# A nanobody against ribosomal RNA large subunit methyltransferase H

The target is ribosomal RNA large subunit methyltransferase H from *Burkholderia ambifaria*.

Target sequence: MKLFILAVGHKMPGWIASGFDEYTKRMPPELRIELREIKPELRSGGRSADSVMAAERQKIEAALPKGARIVALDERGRDWTTMQLAQALPGWQQDGRDVAFVIGGADGLDPELKARADVLLRISSMTLPHGMVRVLLAEQLYRAWSITQNHPYHRA

The site is largely helical. It offers hydrophobic side chains, including target W15, Y23, M132, V135 and L136, alongside the charged E139 and R143. It also takes in target segments D79–M83 and R122–P129.

The binder is a 123-residue nanobody. Both chains are numbered sequentially, without an antibody numbering scheme.

Starting sequence: EVQLLESGGGEVQPGGSLRLSCAASGFTLSNQILSWYRQAPGKQREWVSTIMRLDPTIYAESVKGRFTISRDNAKNTLYLQMSSLRAEDTAVYYCAKLDLKAGLSLGNLKFYWGQGTLVTVKP

This is the structural model for those sequences.
């Protein structure tokens, strides 16, 4: 099983990449994380949010691994604790499907993509800088793994 | 009780430098997620920089290469070293603590804010 993070956003500066890498480099080989950056659609020319989200959905779908479990980050999703994420990891590993976490752009995720998601996780993209979400997600995945291993990191 | 108190703001010429401090009480700074935000007059509060657990640092593009976030765990203090200051850096600067203990979801996120310190870069 491989973990993917599909993040809609502008190319991130090296500072964001380094922060992200600090956590992903600590992940075990069986839970490697791959980031796939998706260029955002511009709202220029009076385009509707729905039109922007639909175009971004097509790019996201093209980048999704075949047969992956889709975990969409959405403001209307379920609240998961780090413990609940940790409890899900063993079952996902036994299932053997890759897992793709999908982070939408400024307008959020297209409804068709959300309807296909196996899990909707609640997050407010409006309260966090967009590039920050992927760094925090990587930290949470490492913390969730450390819980499954009783590694000191999760206790700190 | 979690408290954050900023200091070190003031007036500075373009190209100048300032170091902001954020004294923390009610918690230990080590291994916390800590940020600087700023709010210019008439604008929304914007993110400036974050220091993560295990100390990776990340910056907004507008301040990259000019600002440095750091912490001194012995003094329980967060710093923002600002250099090559520009007029657009004029703002009230806020120290913030982001709590992720319960998880990343909206209902689990908690921000703790300081009172702010004013930085004015003269034209």

Structures and binding effects alike are evaluated in silico, not measured. Each trial makes one or more swaps in the parent, the best binder so far.

## Trial 1: I58→L/L104→F

For binding to the target, I58→L/L104→F is predicted to be neutral. In CDR2, L58 keeps isoleucine's contact with target W15 but loses I16 and V135. In CDR3, F104 replaces a loosely engaged leucine, resting on target Q140 and forming a backbone hydrogen bond with T82. Gains and losses may cancel, and the parent stays.

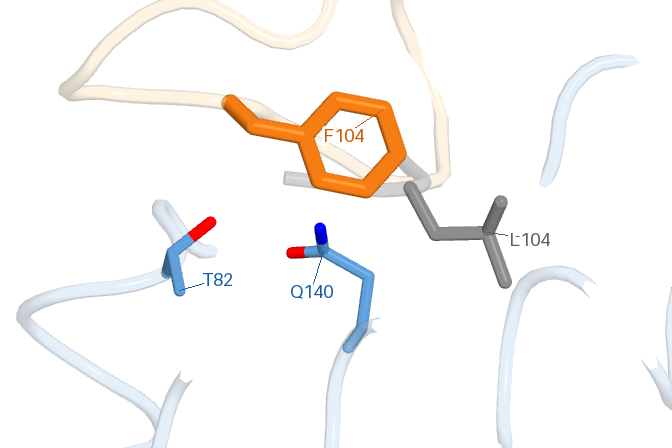
L104→F near target T82 and Q140, with the old binder laid onto the new pose (old side chain gray, new orange, target residues blue). Here and below, any dashes link polar atoms that lie close in one sampled model; the text follows the consensus of the predictions, so the two can differ.

## Trial 2: I58→L/L104→G

With I58→L/L104→G in place, predicted binding rises. Binder L58 trades target I16 and V135 for M132 while keeping W15. Binder G104 hydrogen-bonds through its backbone to target T82, and neighboring binder S105 gains a bond to target D79. Since trial 1 shares L58, glycine appears preferable to phenylalanine at 104, perhaps letting the loop approach more closely. This variant becomes the parent.

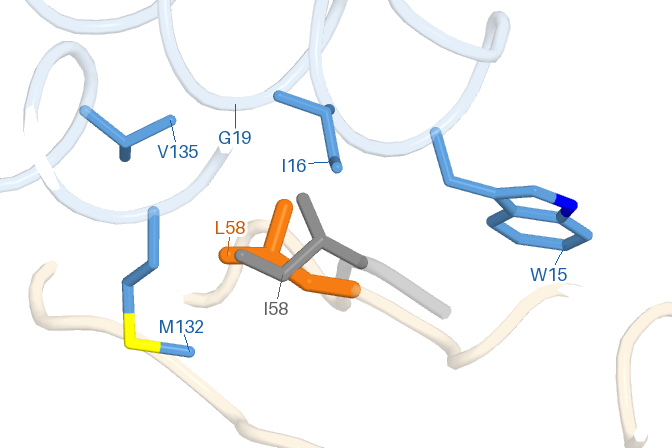
I58→L among target W15, I16, M132 and V135.

## Trial 3: M52→F/N108→D

The M52→F/N108→D variant is predicted to bind less strongly than the parent. Binder F52 keeps methionine's contacts with target Y23, V135 and L136 but exchanges E139 for M132. Next door, binder R53 loses its salt bridge to target E139 and its backbone bond to Y23, possibly displaced by the rigid ring. Binder position 108 remains peripheral. Neither swap is kept.

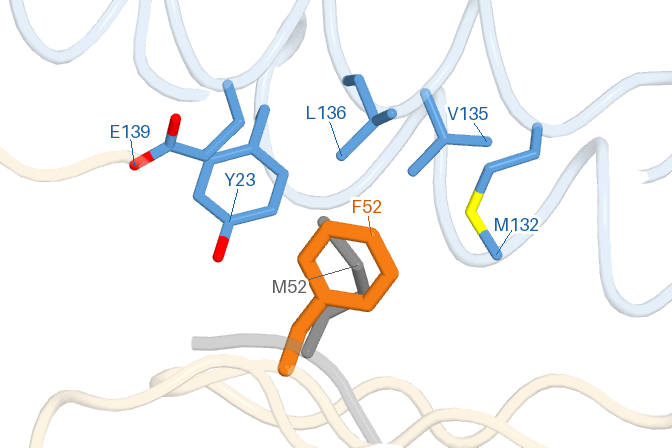
M52→F among target Y23, M132, V135, L136 and E139.

## Trial 4: R53→L/L100→T/L106→K

For predicted binding, R53→L/L100→T/L106→K is strongly detrimental. No reliable pose emerges, so only the parent offers clues. There, binder R53 pairs with target E139, binder L100 touches target Q140, and binder L106 lies against target L136, L137 and Q140. Burying lysine beside those leucines could be costly, though the swaps cannot be separated. The parent stays.

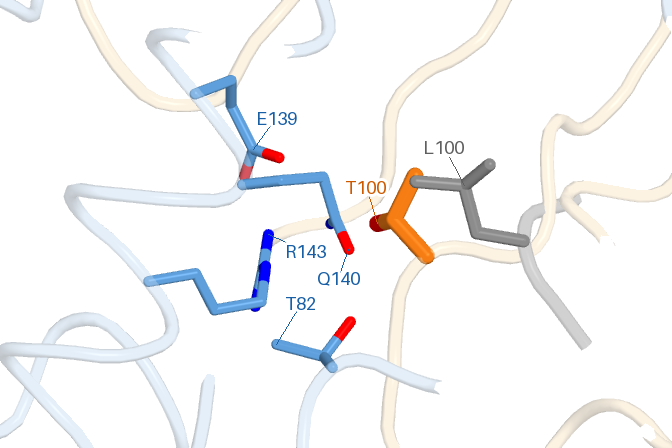
L100→T near target T82, E139, Q140 and R143.

## Trial 5: M52→Y/R53→E

With M52→Y/R53→E in place, predicted binding falls sharply, and the binder cannot be placed with confidence. Tyrosine may crowd the patch around target Y23 and V135 where flexible methionine sits, while glutamate would face target E139 with a like charge. Both swaps are dropped.

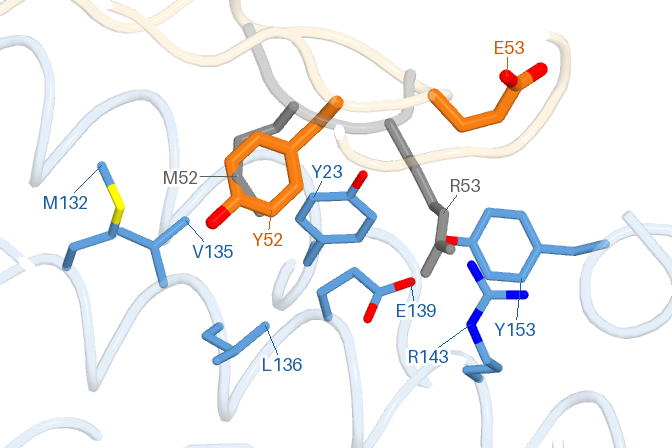
M52→Y/R53→E near target Y23, V135, E139 and R143.

## Trial 6: R53→F

The R53→F variant is expected to bind more strongly than the parent. Arginine forms a salt bridge with target E139 but also lies near the positive R143. Phenylalanine rests against both and preserves the backbone bond to target Y23. Relief from repulsion, and from the cost of stripping water off a charge, plausibly outweighs the lost ion pair. F53 is carried forward.

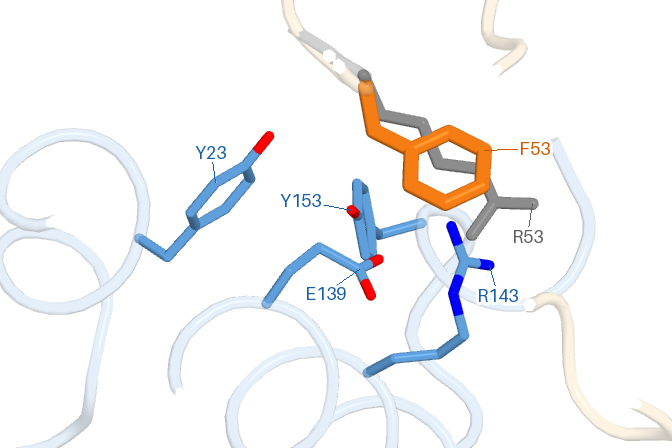
R53→F among target Y23, E139, R143 and Y153.

## Trial 7: A102→S

For modelled binding, A102→S is neutral. Alanine's backbone bond to target M83 gives way to a hydrogen bond from serine to the backbone of target H154. This looks like an even exchange for CDR3, and the parent keeps alanine.

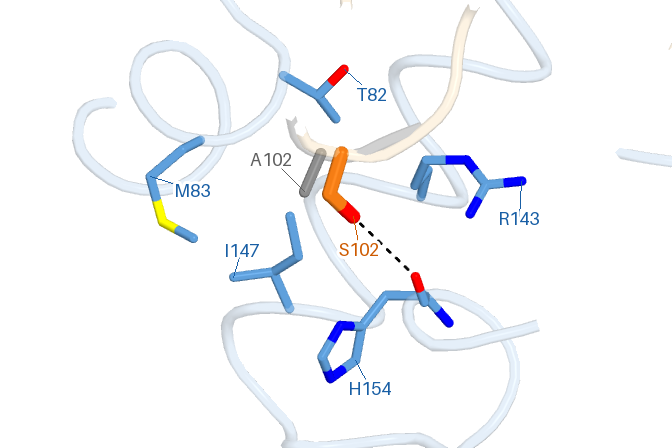
A102→S near target T82, M83 and H154.

## Trial 8: I33→M/P56→F/K101→I

With I33→M/P56→F/K101→I in place, predicted binding stays level. The longer M33 in CDR1 reaches target M132 and L136, while binder F56 meets target G19, E22 and Y23, as proline does. Binder I101 loses lysine's hydrogen bonds to target T82 and A156, perhaps offsetting the added packing. The parent is unchanged.

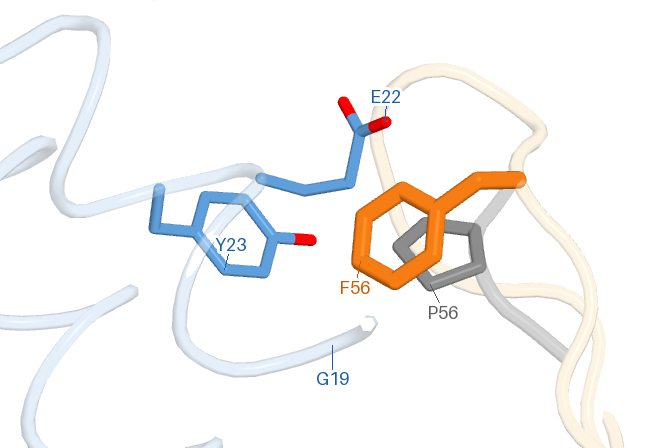
P56→F beside target G19, E22 and Y23.

## Trial 9: N108→D

The N108→D variant seems, in the prediction, to bind less strongly than the parent. Both residues only graze target D79, R122 and S124. Elsewhere, binder W47 loses contact with target W15 and M132. An acid near target D79 may be unwelcome, but the local contacts do not establish a cause. Asparagine stays.

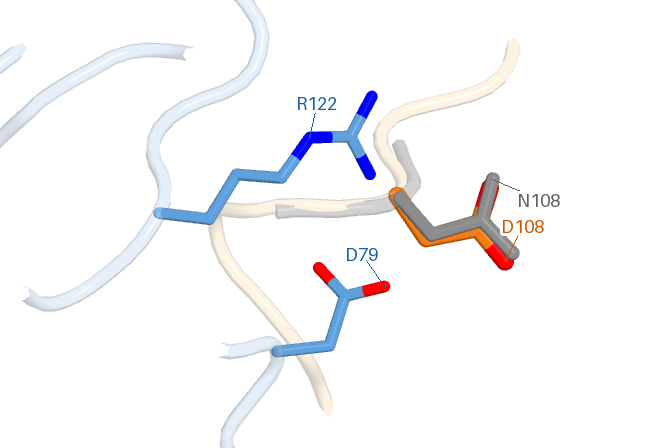
N108→D near target D79 and R122.

## Trial 10: N108→E

For binding to the target, N108→E is computed to be neutral. Glutamate sits near the like-charged target D79 without a net penalty, so charge alone cannot explain the aspartate result. The longer side chain may have more freedom to position its carboxylate. The parent keeps N108.

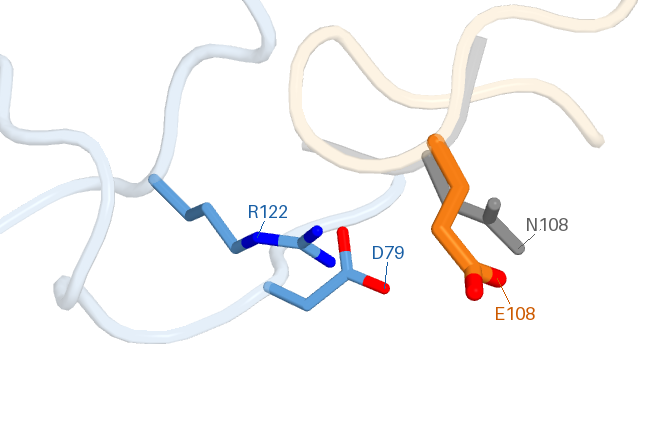
N108→E near target D79 and R122.

## Trial 11: T50→V/L106→W

With T50→V/L106→W in place, predicted binding falls steeply. Binder V50 makes firmer contact with target M132. Binder W106 gives up leucine's contact with target L136, reaches L73 and L85, and adds hydrogen bonds. Meanwhile, binder Y37, W47 and M52 lose target T127, W15 and Y23, respectively. Accommodating the large indole may disturb the wider interface, although its effect is not isolated. Neither swap is kept.

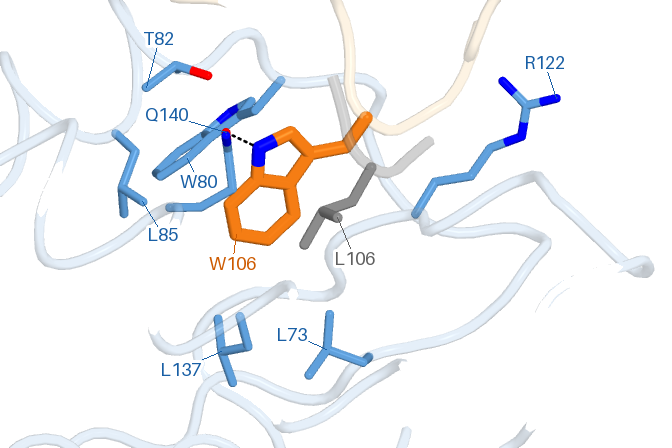
L106→W among target L73, W80, L85, L137 and Q140.

## Trial 12: G104→F

The G104→F variant is predicted to bind far less strongly than the parent. Phenylalanine adds contact with target Q140 but retains only part of glycine's hydrogen bonding to T82. Binder framework residues Y37 and W47 again lose target T127 and W15. Together with trials 1 and 2, this suggests that bulk here hinders the seating of CDR3. Glycine stays.

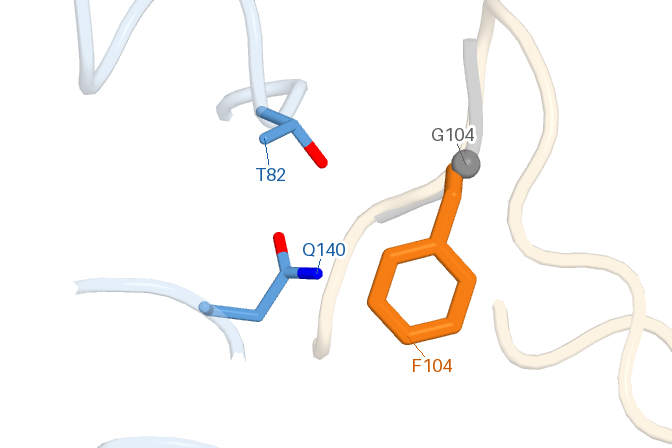
G104→F beside target T82 and Q140.

## Trial 13: L54→F

For predicted binding, L54→F is strongly detrimental. The ring keeps leucine's partners, target E22, Y23, R26 and Y153, and adds Y142. However, binder P56 loses target Y23 and binder W47 loses target W15. The ring may push CDR2 out of position, though the contacts hardly explain so large a drop. Leucine stays.

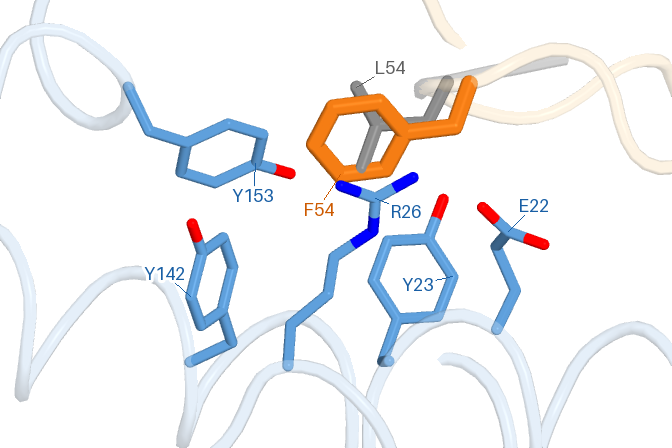
L54→F among target E22, Y23, R26, Y142 and Y153.

## Trial 14: F53→K/G104→Y

With F53→K/G104→Y in place, modelled binding falls. Binder K53 returns a positive charge to the vicinity of target R143 and loses the backbone bond to Y23. Binder Y104 keeps the bonds to target T82 and adds others to E139 and Q140. Repulsion, bulk or both may outweigh those additions, and the parent stands.

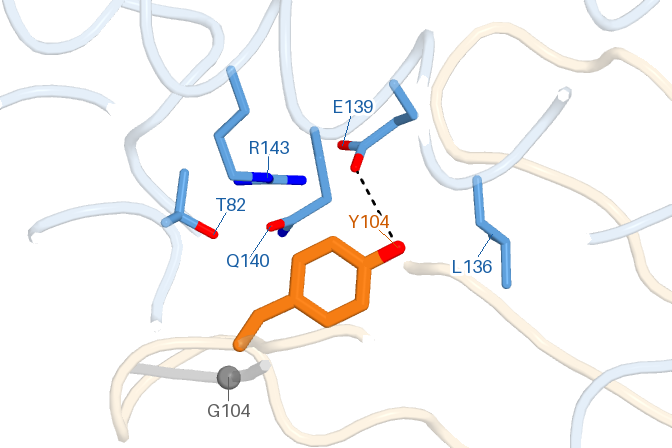
G104→Y near target T82, E139 and Q140.

## Trial 15: A102→G

The A102→G variant is expected to bind about as strongly as the parent. Glycine loses the backbone bond to target M83 and finds no lasting replacement. As in trial 7, that bond appears dispensable. The swap is not carried forward.

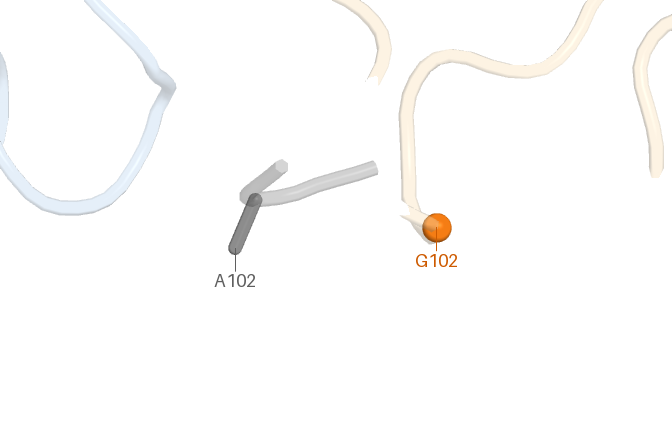
A102→G, with the old binder laid onto the new pose and no target residue close enough to draw.

## Trial 16: P56→V/K101→G/F111→L

For binding to the target, P56→V/K101→G/F111→L is predicted to be beneficial. Binder V56 keeps target E22 and Y23 but leaves G19. Binder G101 gives up lysine's bonds to target T82 and A156, and position 111 still only brushes target T127.

The gains lie elsewhere: binder L98 meets target L128, and the backbone of binder G103 bonds to target T82. A more flexible CDR3 may settle better, but no single swap can take the credit. All three enter the parent.

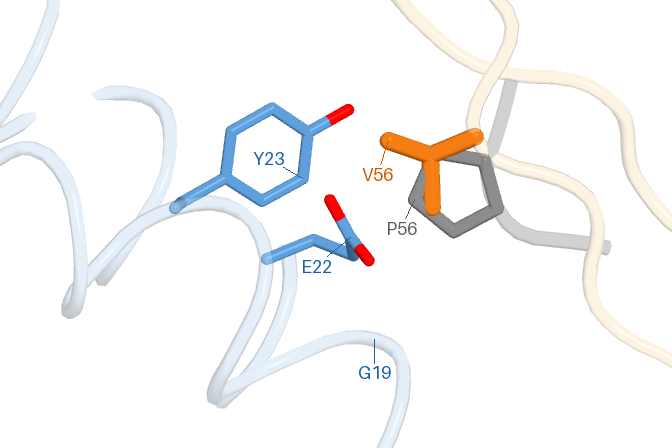
P56→V beside target G19, E22 and Y23.

## Trial 17: F53→H/L54→F/V56→I

With F53→H/L54→F/V56→I in place, predicted binding falls. Binder H53 adds hydrogen bonds to target Y23, R143 and Y153, binder F54 again reaches target Y142, and I56 keeps valine's partners. Trial 13 makes F54 a likely contributor, though the contacts do not show why. The parent stays.

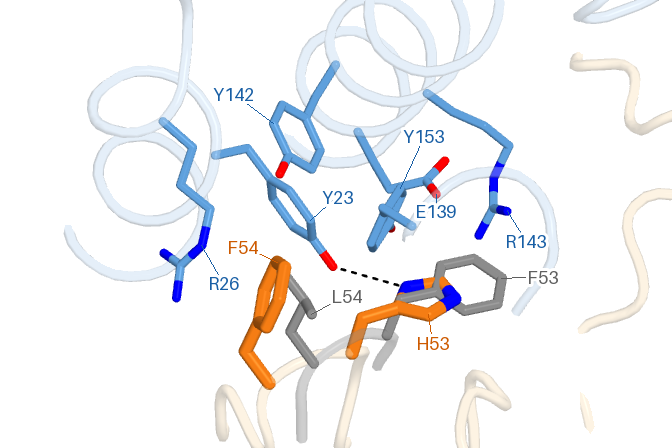
F53→H/L54→F among target Y23, R26, Y142, R143 and Y153.

## Trial 18: Y59→M/L109→S

The Y59→M/L109→S variant is computed to bind less strongly than the parent. Either residue at binder position 59 only skims target W15. Binder S109 replaces leucine's packing against target S124 and L128 with a hydrogen bond to the S124 backbone. Nearby, binder S105 and L106 lose contacts with target W80 and L137, suggesting that the leucine helps brace CDR3. Both swaps are dropped.

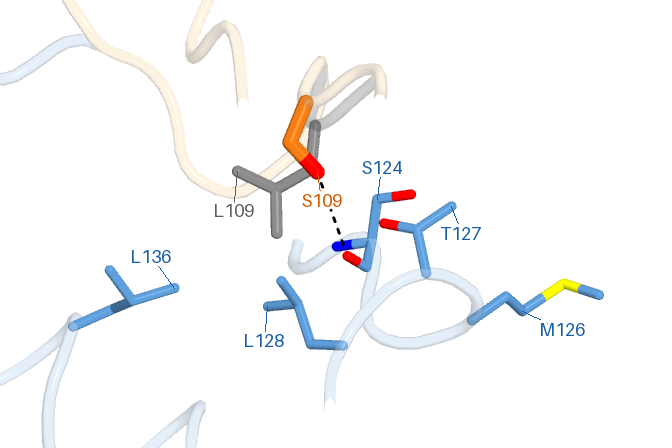
L109→S near target S124, T127 and L128.

## Trial 19: F53→R/L54→F/G104→F

For predicted binding, F53→R/L54→F/G104→F is strongly detrimental. Binder R53 brings its charge back beside target R143, while the rings at 54 and 104 add contacts with target Y142 and Q140. Binder G103 loses its bonds to target T82. Each incoming residue is also disfavored in an earlier single-swap comparison, so all may contribute. The parent stands.

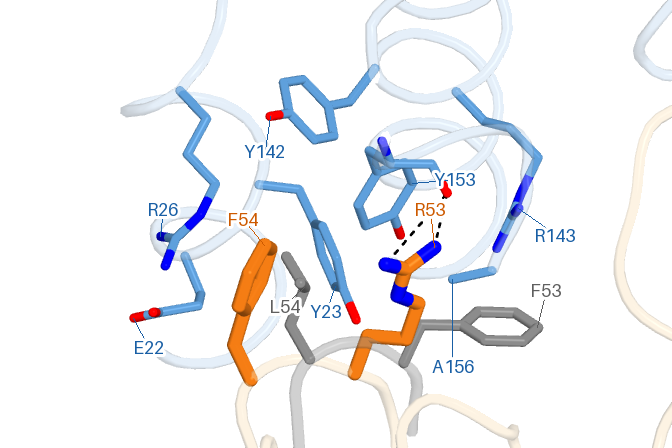
F53→R/L54→F among target Y23, R26, Y142, R143 and Y153.

## The final design: R53→F/P56→V/I58→L/K101→G/L104→G/F111→L

The best design is the trial 16 variant, which inherits the swaps of trials 2 and 6. Its interface is modelled with confidence, and its predicted binding is far stronger than that of the start.

Final sequence: EVQLLESGGGEVQPGGSLRLSCAASGFTLSNQILSWYRQAPGKQREWVSTIMFLDVTLYAESVKGRFTISRDNAKNTLYLQMSSLRAEDTAVYYCAKLDLGAGGSLGNLKLYWGQGTLVTVKP

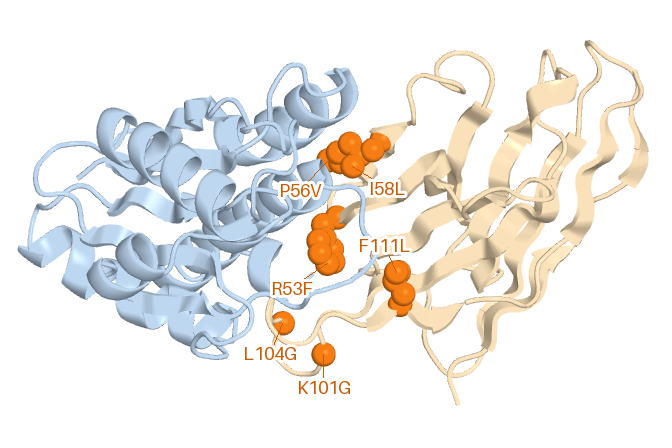
The final complex, with the target pale blue, the binder pale orange and the side chains that differ from the start as orange spheres.

## What this target wants from a binder

Against the target's helices, the predictions favor a hydrophobic CDR2 of measured size. Binder M52, L54 and V56 gather around target Y23, while binder L58 and framework W47 cover target W15 and M132. At binder position 53, uncharged phenylalanine is preferred to arginine, probably because target E139 has R143 as a neighbor.

In CDR3, the predictions favor small residues that leave the backbone free to bond. Binder G103 and G104 engage target T82, and binder G107 engages target R122 and S124. The neutral, polar S105 and N108 of the binder bond to target D79. Binder leucines 106 and 109 supply packing against target L136, L137 and L128, although neither is tested alone. Binder position 102 tolerates alanine, serine or glycine.

The predictions argue most directly against phenylalanine at binder positions 54 and 104, arginine at 53 and aspartate at 108. Combined swaps also cast doubt on rings at 52, other charges at 53, lysine or tryptophan at 106, and serine at 109. Extra local contacts are a poor guide here, since a larger side chain often gains them while the binder loses others across the interface.